# Side-chain replacements in a nanobody modelled against DnaC

The nanobody covers a surface of the DNA replication protein DnaC from Chromatiaceae that centres on an exposed β-strand near the end of the chain. Helices flank this strand and present a mixture of hydrophobic and charged side chains.

Target sequence, possibly one domain of the protein: MCRGYAQRFEALRQRGSSLLLVGGPGTGKTHLACAILTEVIRTGRTGLLMSISGALRMLRDAYSPVAKRSEIESFALLTTPDLLVLDEVGVAIGTDAKRRAMLFDVLNARYGEMRPTILIGNLTAAEMETYLGERIMDRLLETGSPIVSFTWPSYRRSGCVV

Starting nanobody: QVQLVESGGGLVQPGGSLRLSCAASGFTVGDHDMYWVRQAPGKGPEWLSHMSGGSGDTKYTDSVKGRFTISRDNAKNTLYLQMNSLKPDDTAVYYCVARIRDRFPIEYWGQGTQVTVSS

In silico complex, binder last:
Amino acid sequence: MCRGYAQRFEALRQRGSSLLLVGGPGTGKTHLACAILTEVIRTGRTGLLMSISGALRMLRDAYSPVAKRSEIESFALLTTPDLLVLDEVGVAIGTDAKRRAMLFDVLNARYGEMRPTILIGNLTAAEMETYLGERIMDRLLETGSPIVSFTWPSYRRSGCVV
Amino acid sequence: QVQLVESGGGLVQPGGSLRLSCAASGFTVGDHDMYWVRQAPGKGPEWLSHMSGGSGDTKYTDSVKGRFTISRDNAKNTLYLQMNSLKPDDTAVYYCVARIRDRFPIEYWGQGTQVTVSS
Repeated sequence: MCRGYAQRFEALRQRGSSLLLVGGPGTGKTHLACAILTEVIRTGRTGLLMSISGALRMLRDAYSPVAKRSEIESFALLTTPDLLVLDEVGVAIGTDAKRRAMLFDVLNARYGEMRPTILIGNLTAAEMETYLGERIMDRLLETGSPIVSFTWPSYRRSGCVV
Repeated sequence: QVQLVESGGGLVQPGGSLRLSCAASGFTVGDHDMYWVRQAPGKGPEWLSHMSGGSGDTKYTDSVKGRFTISRDNAKNTLYLQMNSLKPDDTAVYYCVARIRDRFPIEYWGQGTQVTVSS
């Protein structure tokens, strides 16, 4: 049986699930997510790709009195696409409770509308769990969200001595 | 830490054979569902073959049934894919995939090995 990118998206949508892509840098995680996104858009659905730090910064900046977008508008930009891809999870160290709460609100709203999210990080599954926190991870378990881990040996070649 | 390392890819003539290996560490191959998946240029991943943890029951997609054989060697903790009667359409990167339930059900993917079937 051939499993295409659109079939992966439809399986996630039917369960209200997200997809977590973890593993070392240069392991093709972003390329896989972009391929899924491209196929989803080709079928007439909407999609958005951005860094998680960029998404959270957009939500934070909406509180400014001179903000171009309101908080409601910024939230809708992240919750309305049929597929959201958040890249670089874990790059911006500083996993304060406010950031996790904003991320939980986005993910929770998307789950309620059966809109999958792909989270990508250059980290292990355990490190992703630590970054996202217990509330988000409990929701991901409840919805049966798969974690895809790309195993890649570090670049250190056998016999390379410093 | 879980690792999967594929090997055995290369250039082969149509009609030829190759055996791919997937050396696993950090878990026991015989205890978990194992898969071979390929990705041809410009196409989505194709899940070719499955071997069940425990029982070792196997399944194949129609495009490779009768030509490819999945097997494992539990003593070496290694999964294999024997590929016979290779065609140009089999040209792809081949990945070993393990589905392991730890706290979460996790799909682990190796880095892949390139198979090129060309005259």

All structures and changes in binding described here are computed predictions, with no measurement to confirm them. Residues are numbered sequentially along each chain, without an antibody numbering scheme.

In the starting design, binder E107 in the third complementarity-determining loop (CDR3) and framework W109 pair their backbones with the target strand at I147, S149 and T151. Binder F104 rests on target M137, L140, L141 and I147. Salt bridges join binder R103 to target E129 and binder E107 to target R8. Each trial is built on and compared with the reference, the best design up to that point.

## 1. P105→R/Y108→Q

Binder P105 only grazes target P146 and I147, while Y108 lies against target S149 and T151. With arginine and glutamine in their places, the design ranks better and becomes the reference.

Q108 hydrogen-bonds to target S149, including its backbone, and to T151. R105 finds no steady partner. Glutamine probably suits this polar stretch of strand better than an aromatic ring does, although the trial does not separate the replacements.

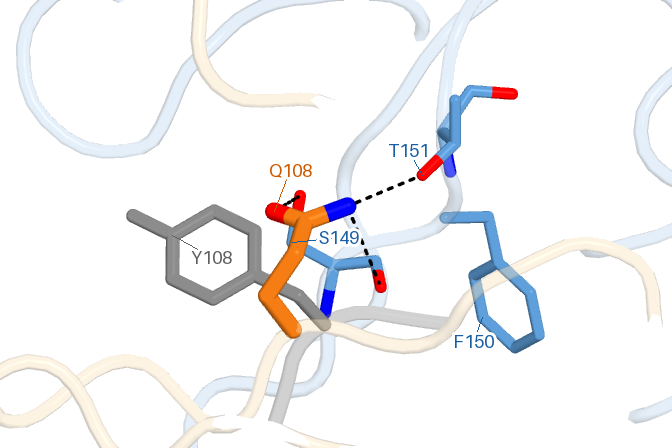
Y108→Q beside target S149, F150 and T151, with the old side chain in gray, the new one in orange and target residues in blue. Only one of the repeated predictions is pictured each time, with dashes for its possible hydrogen bonds; some don't hold up in repeat predictions, and the text doesn't count them.

## 2. F104→W/I106→R

In the reference, binder F104 contacts target A125, A126, M137, L141 and I147, and I106 sits at the margin of the interface. The variant is inferior by the score and is set aside.

The nanobody shifts on the target. W104 gains a hydrogen bond to target E129 but loses M137 and L141, and R106 lies against target I147. Either the lost hydrophobic contact or the charge placed beside an isoleucine could account for the result.

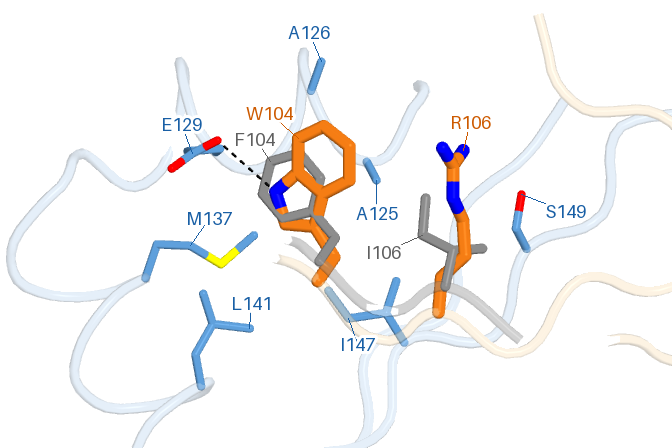
F104→W/I106→R with target A125, A126, E129, M137, L141 and I147.

## 3. R103→Q/I106→V

Binder R103 forms salt bridges with target E129 and D138 and leans on L141, whereas I106 makes only glancing contact. This pair of replacements ranks far worse.

No reliable binding arrangement emerges, so new contacts cannot be assigned. Neutral glutamine cannot form the arginine's salt bridges, a plausible cause, though the valine may contribute.

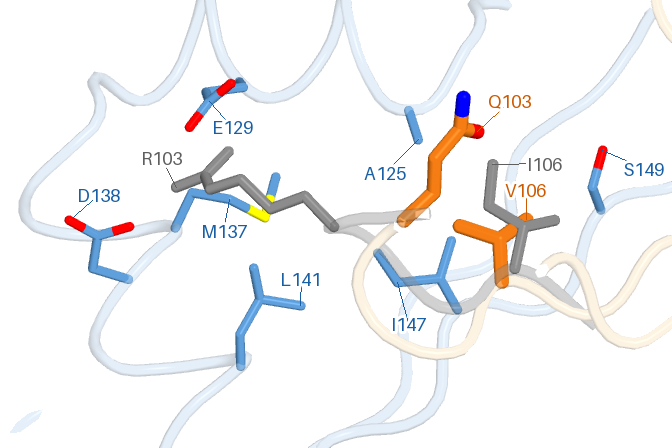
R103→Q/I106→V laid onto the reference pose, near target E129, D138, L141 and I147.

## 4. R103→N/F104→L

These replacements shorten both the binder arginine that pairs with target E129 and D138 and the phenylalanine that covers target M137, L141 and I147. By the score, the result is far inferior.

The nanobody cannot be placed with confidence. The loss of positive charge at binder position 103, shared with trial 3, is a likely factor, and the leucine's own effect is unresolved.

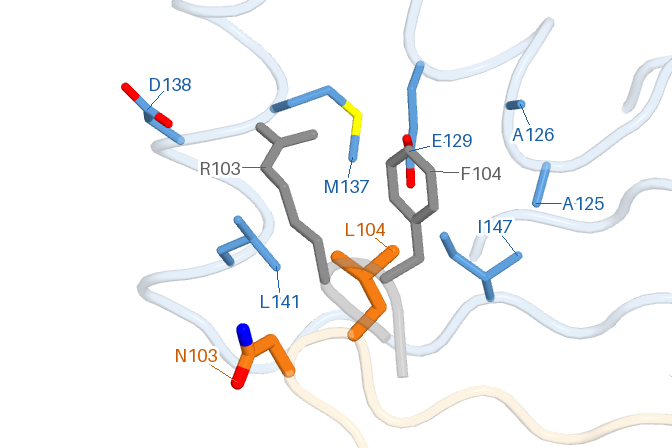
R103→N/F104→L with target E129, M137, D138, L141 and I147.

## 5. F104→V/E107→F

Binder F104 occupies the hydrophobic patch around target L141 and I147. Binder E107 runs along the target strand, touching V148 and forming a salt bridge with R8. The variant ranks far worse than the reference.

Its position on the target is uncertain. Valine has less reach than phenylalanine, and F107 offers no charge to target R8, so both anchors may be weakened at once.

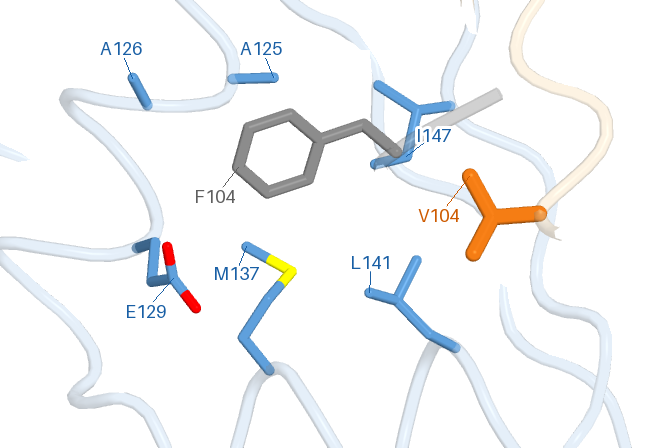
F104→V superimposed on the reference pose, with target A125, A126, M137, L141 and I147.

## 6. R99→E/F104→L

Binder R99 has no lasting contact with the target, and F104 sits on the hydrophobic patch. The combination is superior by the score, and both replacements carry forward.

E99 forms a salt bridge with target R3, which also gains a hydrogen bond from binder Y35. L104 touches target E129 and I147, covering less of the patch than phenylalanine. The charge reversal is the likelier source of the gain, since it puts an acid opposite a basic region, but it is not tested alone.

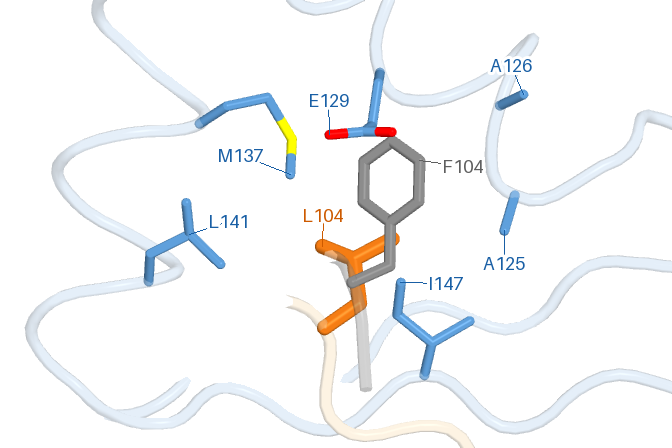
F104→L among target E129, M137, L141 and I147.

## 7. H50→V/Q108→S

Binder H50, in CDR2, rests against target M1, and Q108 hydrogen-bonds to target S149 and T151. The design with valine and serine ranks far worse.

V50 still meets target M1, but S108 hardly reaches the strand. Serine appears too short to reproduce the glutamine's hydrogen bonds, which suggests that polarity alone is insufficient here.

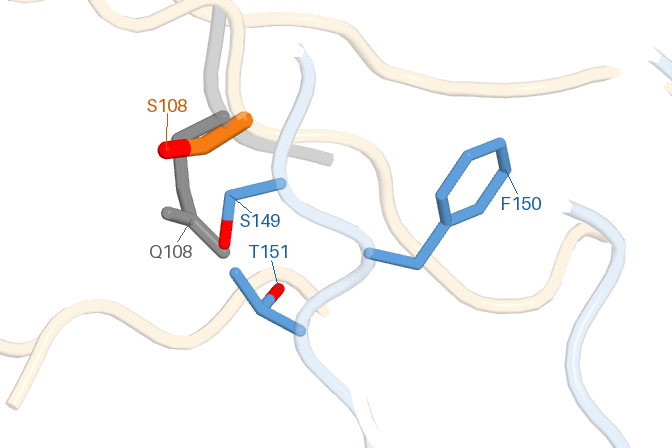
Q108→S opposite target S149, F150 and T151.

## 8. R105→Y/E107→K

Binder R105 now touches target P146, bonds to the backbone of I147 and lies near the like-charged R15. Binder E107 pairs with target R3 and R8. The variant is far inferior by the score.

The prediction yields no dependable pose. Lysine would put a positive charge opposite the target arginines, probably turning attraction into repulsion. The tyrosine's share is unknown.

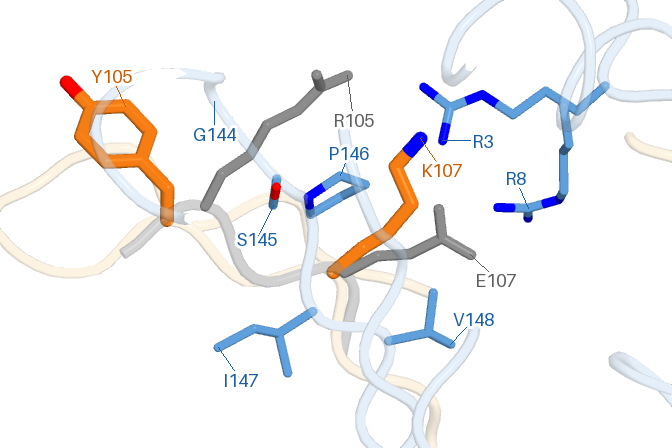
R105→Y/E107→K laid onto the reference pose, with target R3, R8, P146, I147 and V148.

## 9. K59→M/L104→T

Binder K59, in CDR2, only brushes target M1, while L104 contacts target E129 and I147. Together the replacements rank far worse.

M59 remains peripheral, and T104 touches target L141 and I147. Farther away, the salt bridge between binder E99 and target R3 disappears. A small, partly polar threonine is probably a poor match for the hydrophobic patch.

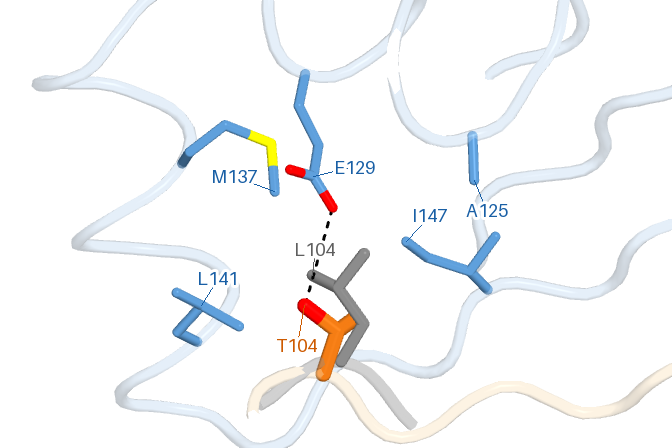
L104→T with target A125, E129, M137, L141 and I147.

## 10. Y35→K/E107→Q

Binder Y35, in CDR1, lies on target M1 and hydrogen-bonds to R3. Binder E107 pairs with target R3 and R8. Against the reference, the variant ranks far worse.

The pose moves and K35 has no stable contact. Q107 preserves the backbone pairing without the salt bridges, and binder E99 also loses target R3. Removing an acid and adding a base likely both work against this positively charged surface.

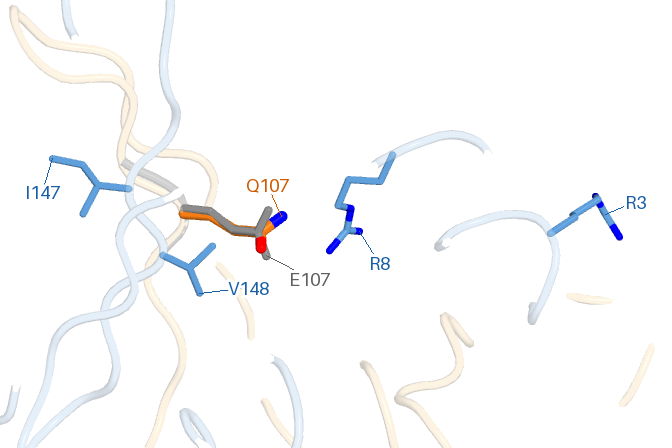
E107→Q near target R3, R8, I147 and V148.

## 11. L104→I/R105→Y

Binder L104 meets target E129 and I147, and R105 lies along target P146 and I147. The score places this variant far below the reference.

I104 touches target L141 and I147, and Y105 keeps the arginine's packing and backbone bond. Binder I106 loses its contact with target I147. These modest differences do not explain so large a drop.

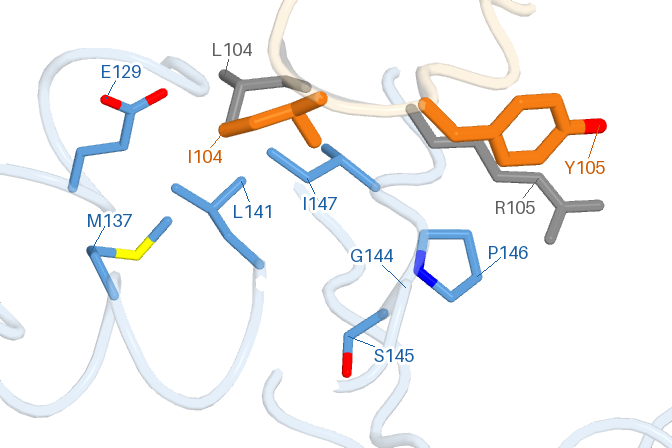
L104→I/R105→Y with target E129, L141, P146 and I147.

## 12. D102→T/L104→W

Binder D102 has no steady partner on the target, and L104 reaches only target E129 and I147. The variant ranks better and takes over as the reference.

T102 likewise makes no lasting contact. W104 spreads across target L20, E129, M137, L140, L141, S145 and I147 and hydrogen-bonds to E129. The indole ring plausibly fills the patch while its NH serves the acidic rim, though removing the charge at binder position 102 may also help. Tryptophan covers less of this patch in trial 2, alongside binder R99, D102 and R106, so its fit seems to depend on the rest of the loop.

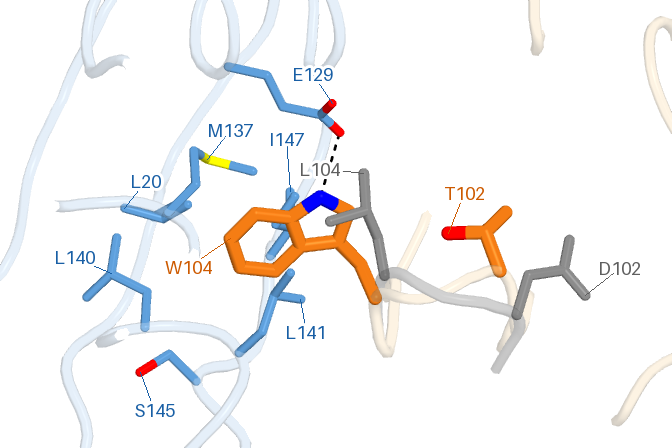
D102→T/L104→W with target L20, E129, M137, L140, L141, S145 and I147.

## 13. W104→F/R105→P

Both binder positions return to their starting residues, replacing the tryptophan on the patch and the arginine whose backbone bonds to target I147. The reversion is far inferior by the score.

F104 retains target M137, L140, L141 and I147 but gives up L20, S145 and the hydrogen bond to E129. P105 keeps the backbone bond and touches target G144, S145 and P146. The smaller ring is a likely cause, although proline may also constrain the loop.

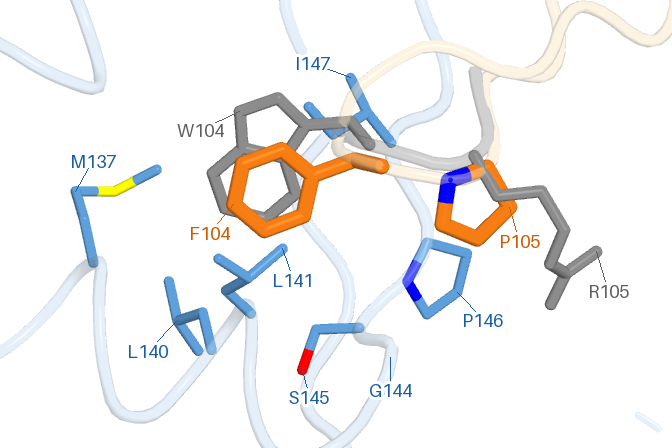
W104→F/R105→P beside target M137, L140, L141, P146 and I147.

## 14. H50→N/E107→Q

Binder H50 contacts target M1, and E107 forms salt bridges with target R3 and R8. With an amide at each position, the design ranks far worse.

N50 leaves target M1, the nanobody shifts, and binder E99 separates from target R3. Q107 again holds the strand without the salt bridges. Because glutamine is close to glutamate in size, this trial and trial 10 point to a need for the charge itself.

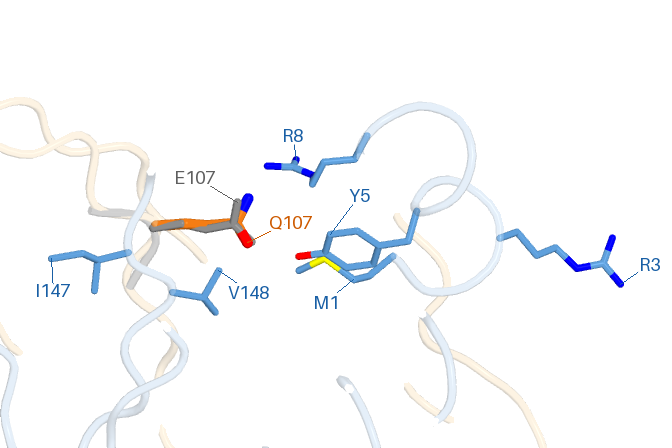
E107→Q with target M1, R3, Y5, R8, I147 and V148.

## 15. R103→H/W104→V

Binder R103 pairs with target E129 and leans on L141, next to the broad contact made by binder W104. The resulting design is far inferior by the score.

In an altered pose, H103 hydrogen-bonds to target E129 in place of the salt bridge, and V104 reaches only target L141 and I147. Weaker charge pairing and a largely uncovered patch probably combine.

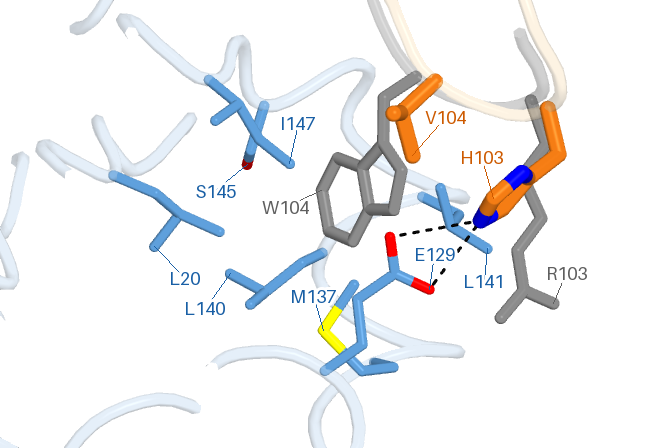
R103→H/W104→V among target L20, E129, M137, L141 and I147.

## 16. Y35→F/Q108→L

Binder Y35 touches target M1 and hydrogen-bonds to R3, while Q108 bonds to target S149 and T151. Their nonpolar counterparts rank far worse.

F35 has no steady contact, and L108 rests on target S149 without hydrogen bonds. Binder W47 and H50 also lose target M1. Since size changes little, the missing hydroxyl and amide are the probable explanation, in unknown proportion.

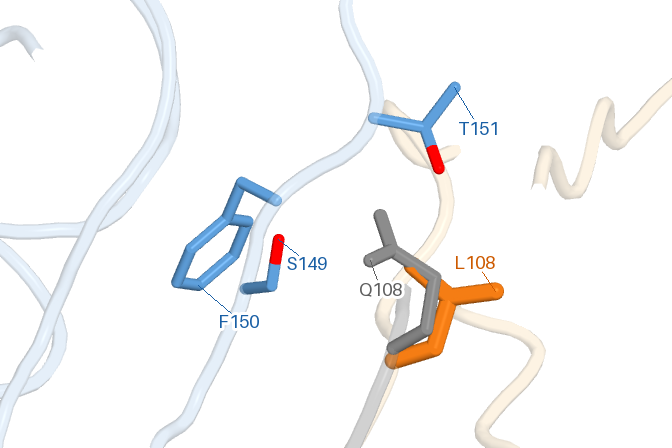
Q108→L against target S149, F150 and T151.

## 17. Y35→W/E107→L

Binder Y35 and E107 both engage target R3, and they also contact target M1 and R8, respectively. By the score, this variant is far inferior to the reference.

The nanobody repositions, leaving W35 without a stable partner. L107 maintains the backbone pairing and the contact with target V148 but cannot form salt bridges. Strand pairing apparently does not make up for the lost polar contacts with the arginines.

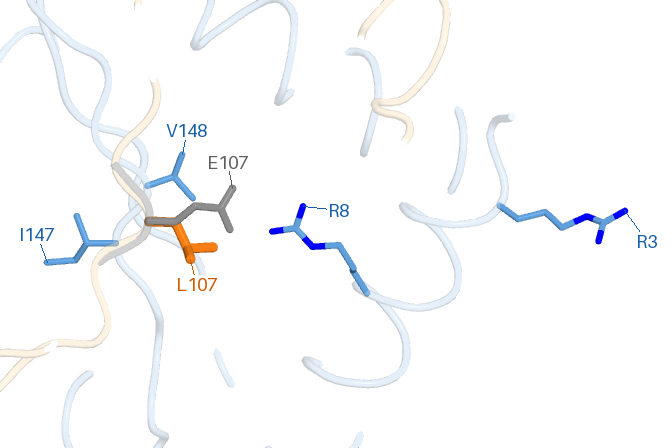
E107→L near target R3, R8, I147 and V148.

## 18. E99→Y/R103→S

Binder E99 and R103 form salt bridges with target R3 and E129, respectively. The variant ranks worse, and the reference stands.

Y99 finds no lasting contact, and S103 only skims target L141. Binder E107 also loses target R3, and W104 no longer presses against target E129. The replaced residues may therefore support neighbouring contacts as well as making their own.

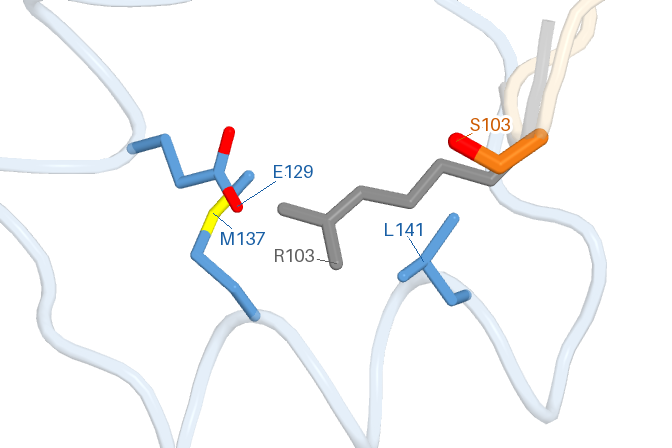
R103→S with target E129, M137 and L141.

## The final design and what the predictions favor

The best design is that of trial 12, which carries R99→E/D102→T/F104→W/P105→R/Y108→Q relative to the starting nanobody. It ranks far better than the start, and its interface is predicted with confidence.

Final nanobody: QVQLVESGGGLVQPGGSLRLSCAASGFTVGDHDMYWVRQAPGKGPEWLSHMSGGSGDTKYTDSVKGRFTISRDNAKNTLYLQMNSLKPDDTAVYYCVAEIRTRWRIEQWGQGTQVTVSS

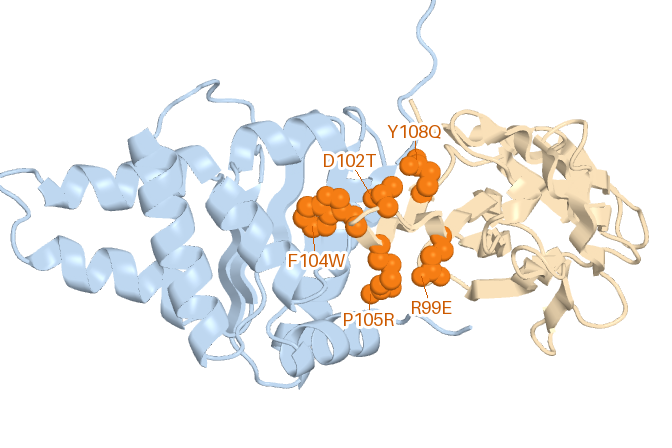
The final complex, with the target in pale blue, the binder in pale orange and side chains that differ from the start as orange spheres.

The predictions favor a binder whose backbone, at positions 105, 107 and 109, pairs with the target from I147 to T151. Binder position 108 is best served by a polar side chain long enough to hydrogen-bond to target S149 and T151, as glutamine is. On the hydrophobic patch, the preferred arrangement is tryptophan at binder position 104, in a loop that retains I106, with R103 paired to target E129. Opposite target R3 and R8, the predictions favor glutamates at binder positions 99 and 107, supported by the hydroxyl of Y35, while binder W47 and H50 cover target M1.

Because every trial changes a pair of residues, the preferences at single positions remain inferences. With that limit, the predictions argue against a neutral or positive residue at binder position 107, loss of the arginine at 103, β-branched side chains at 104, a short or nonpolar residue at 108, and replacement of the tyrosine at 35.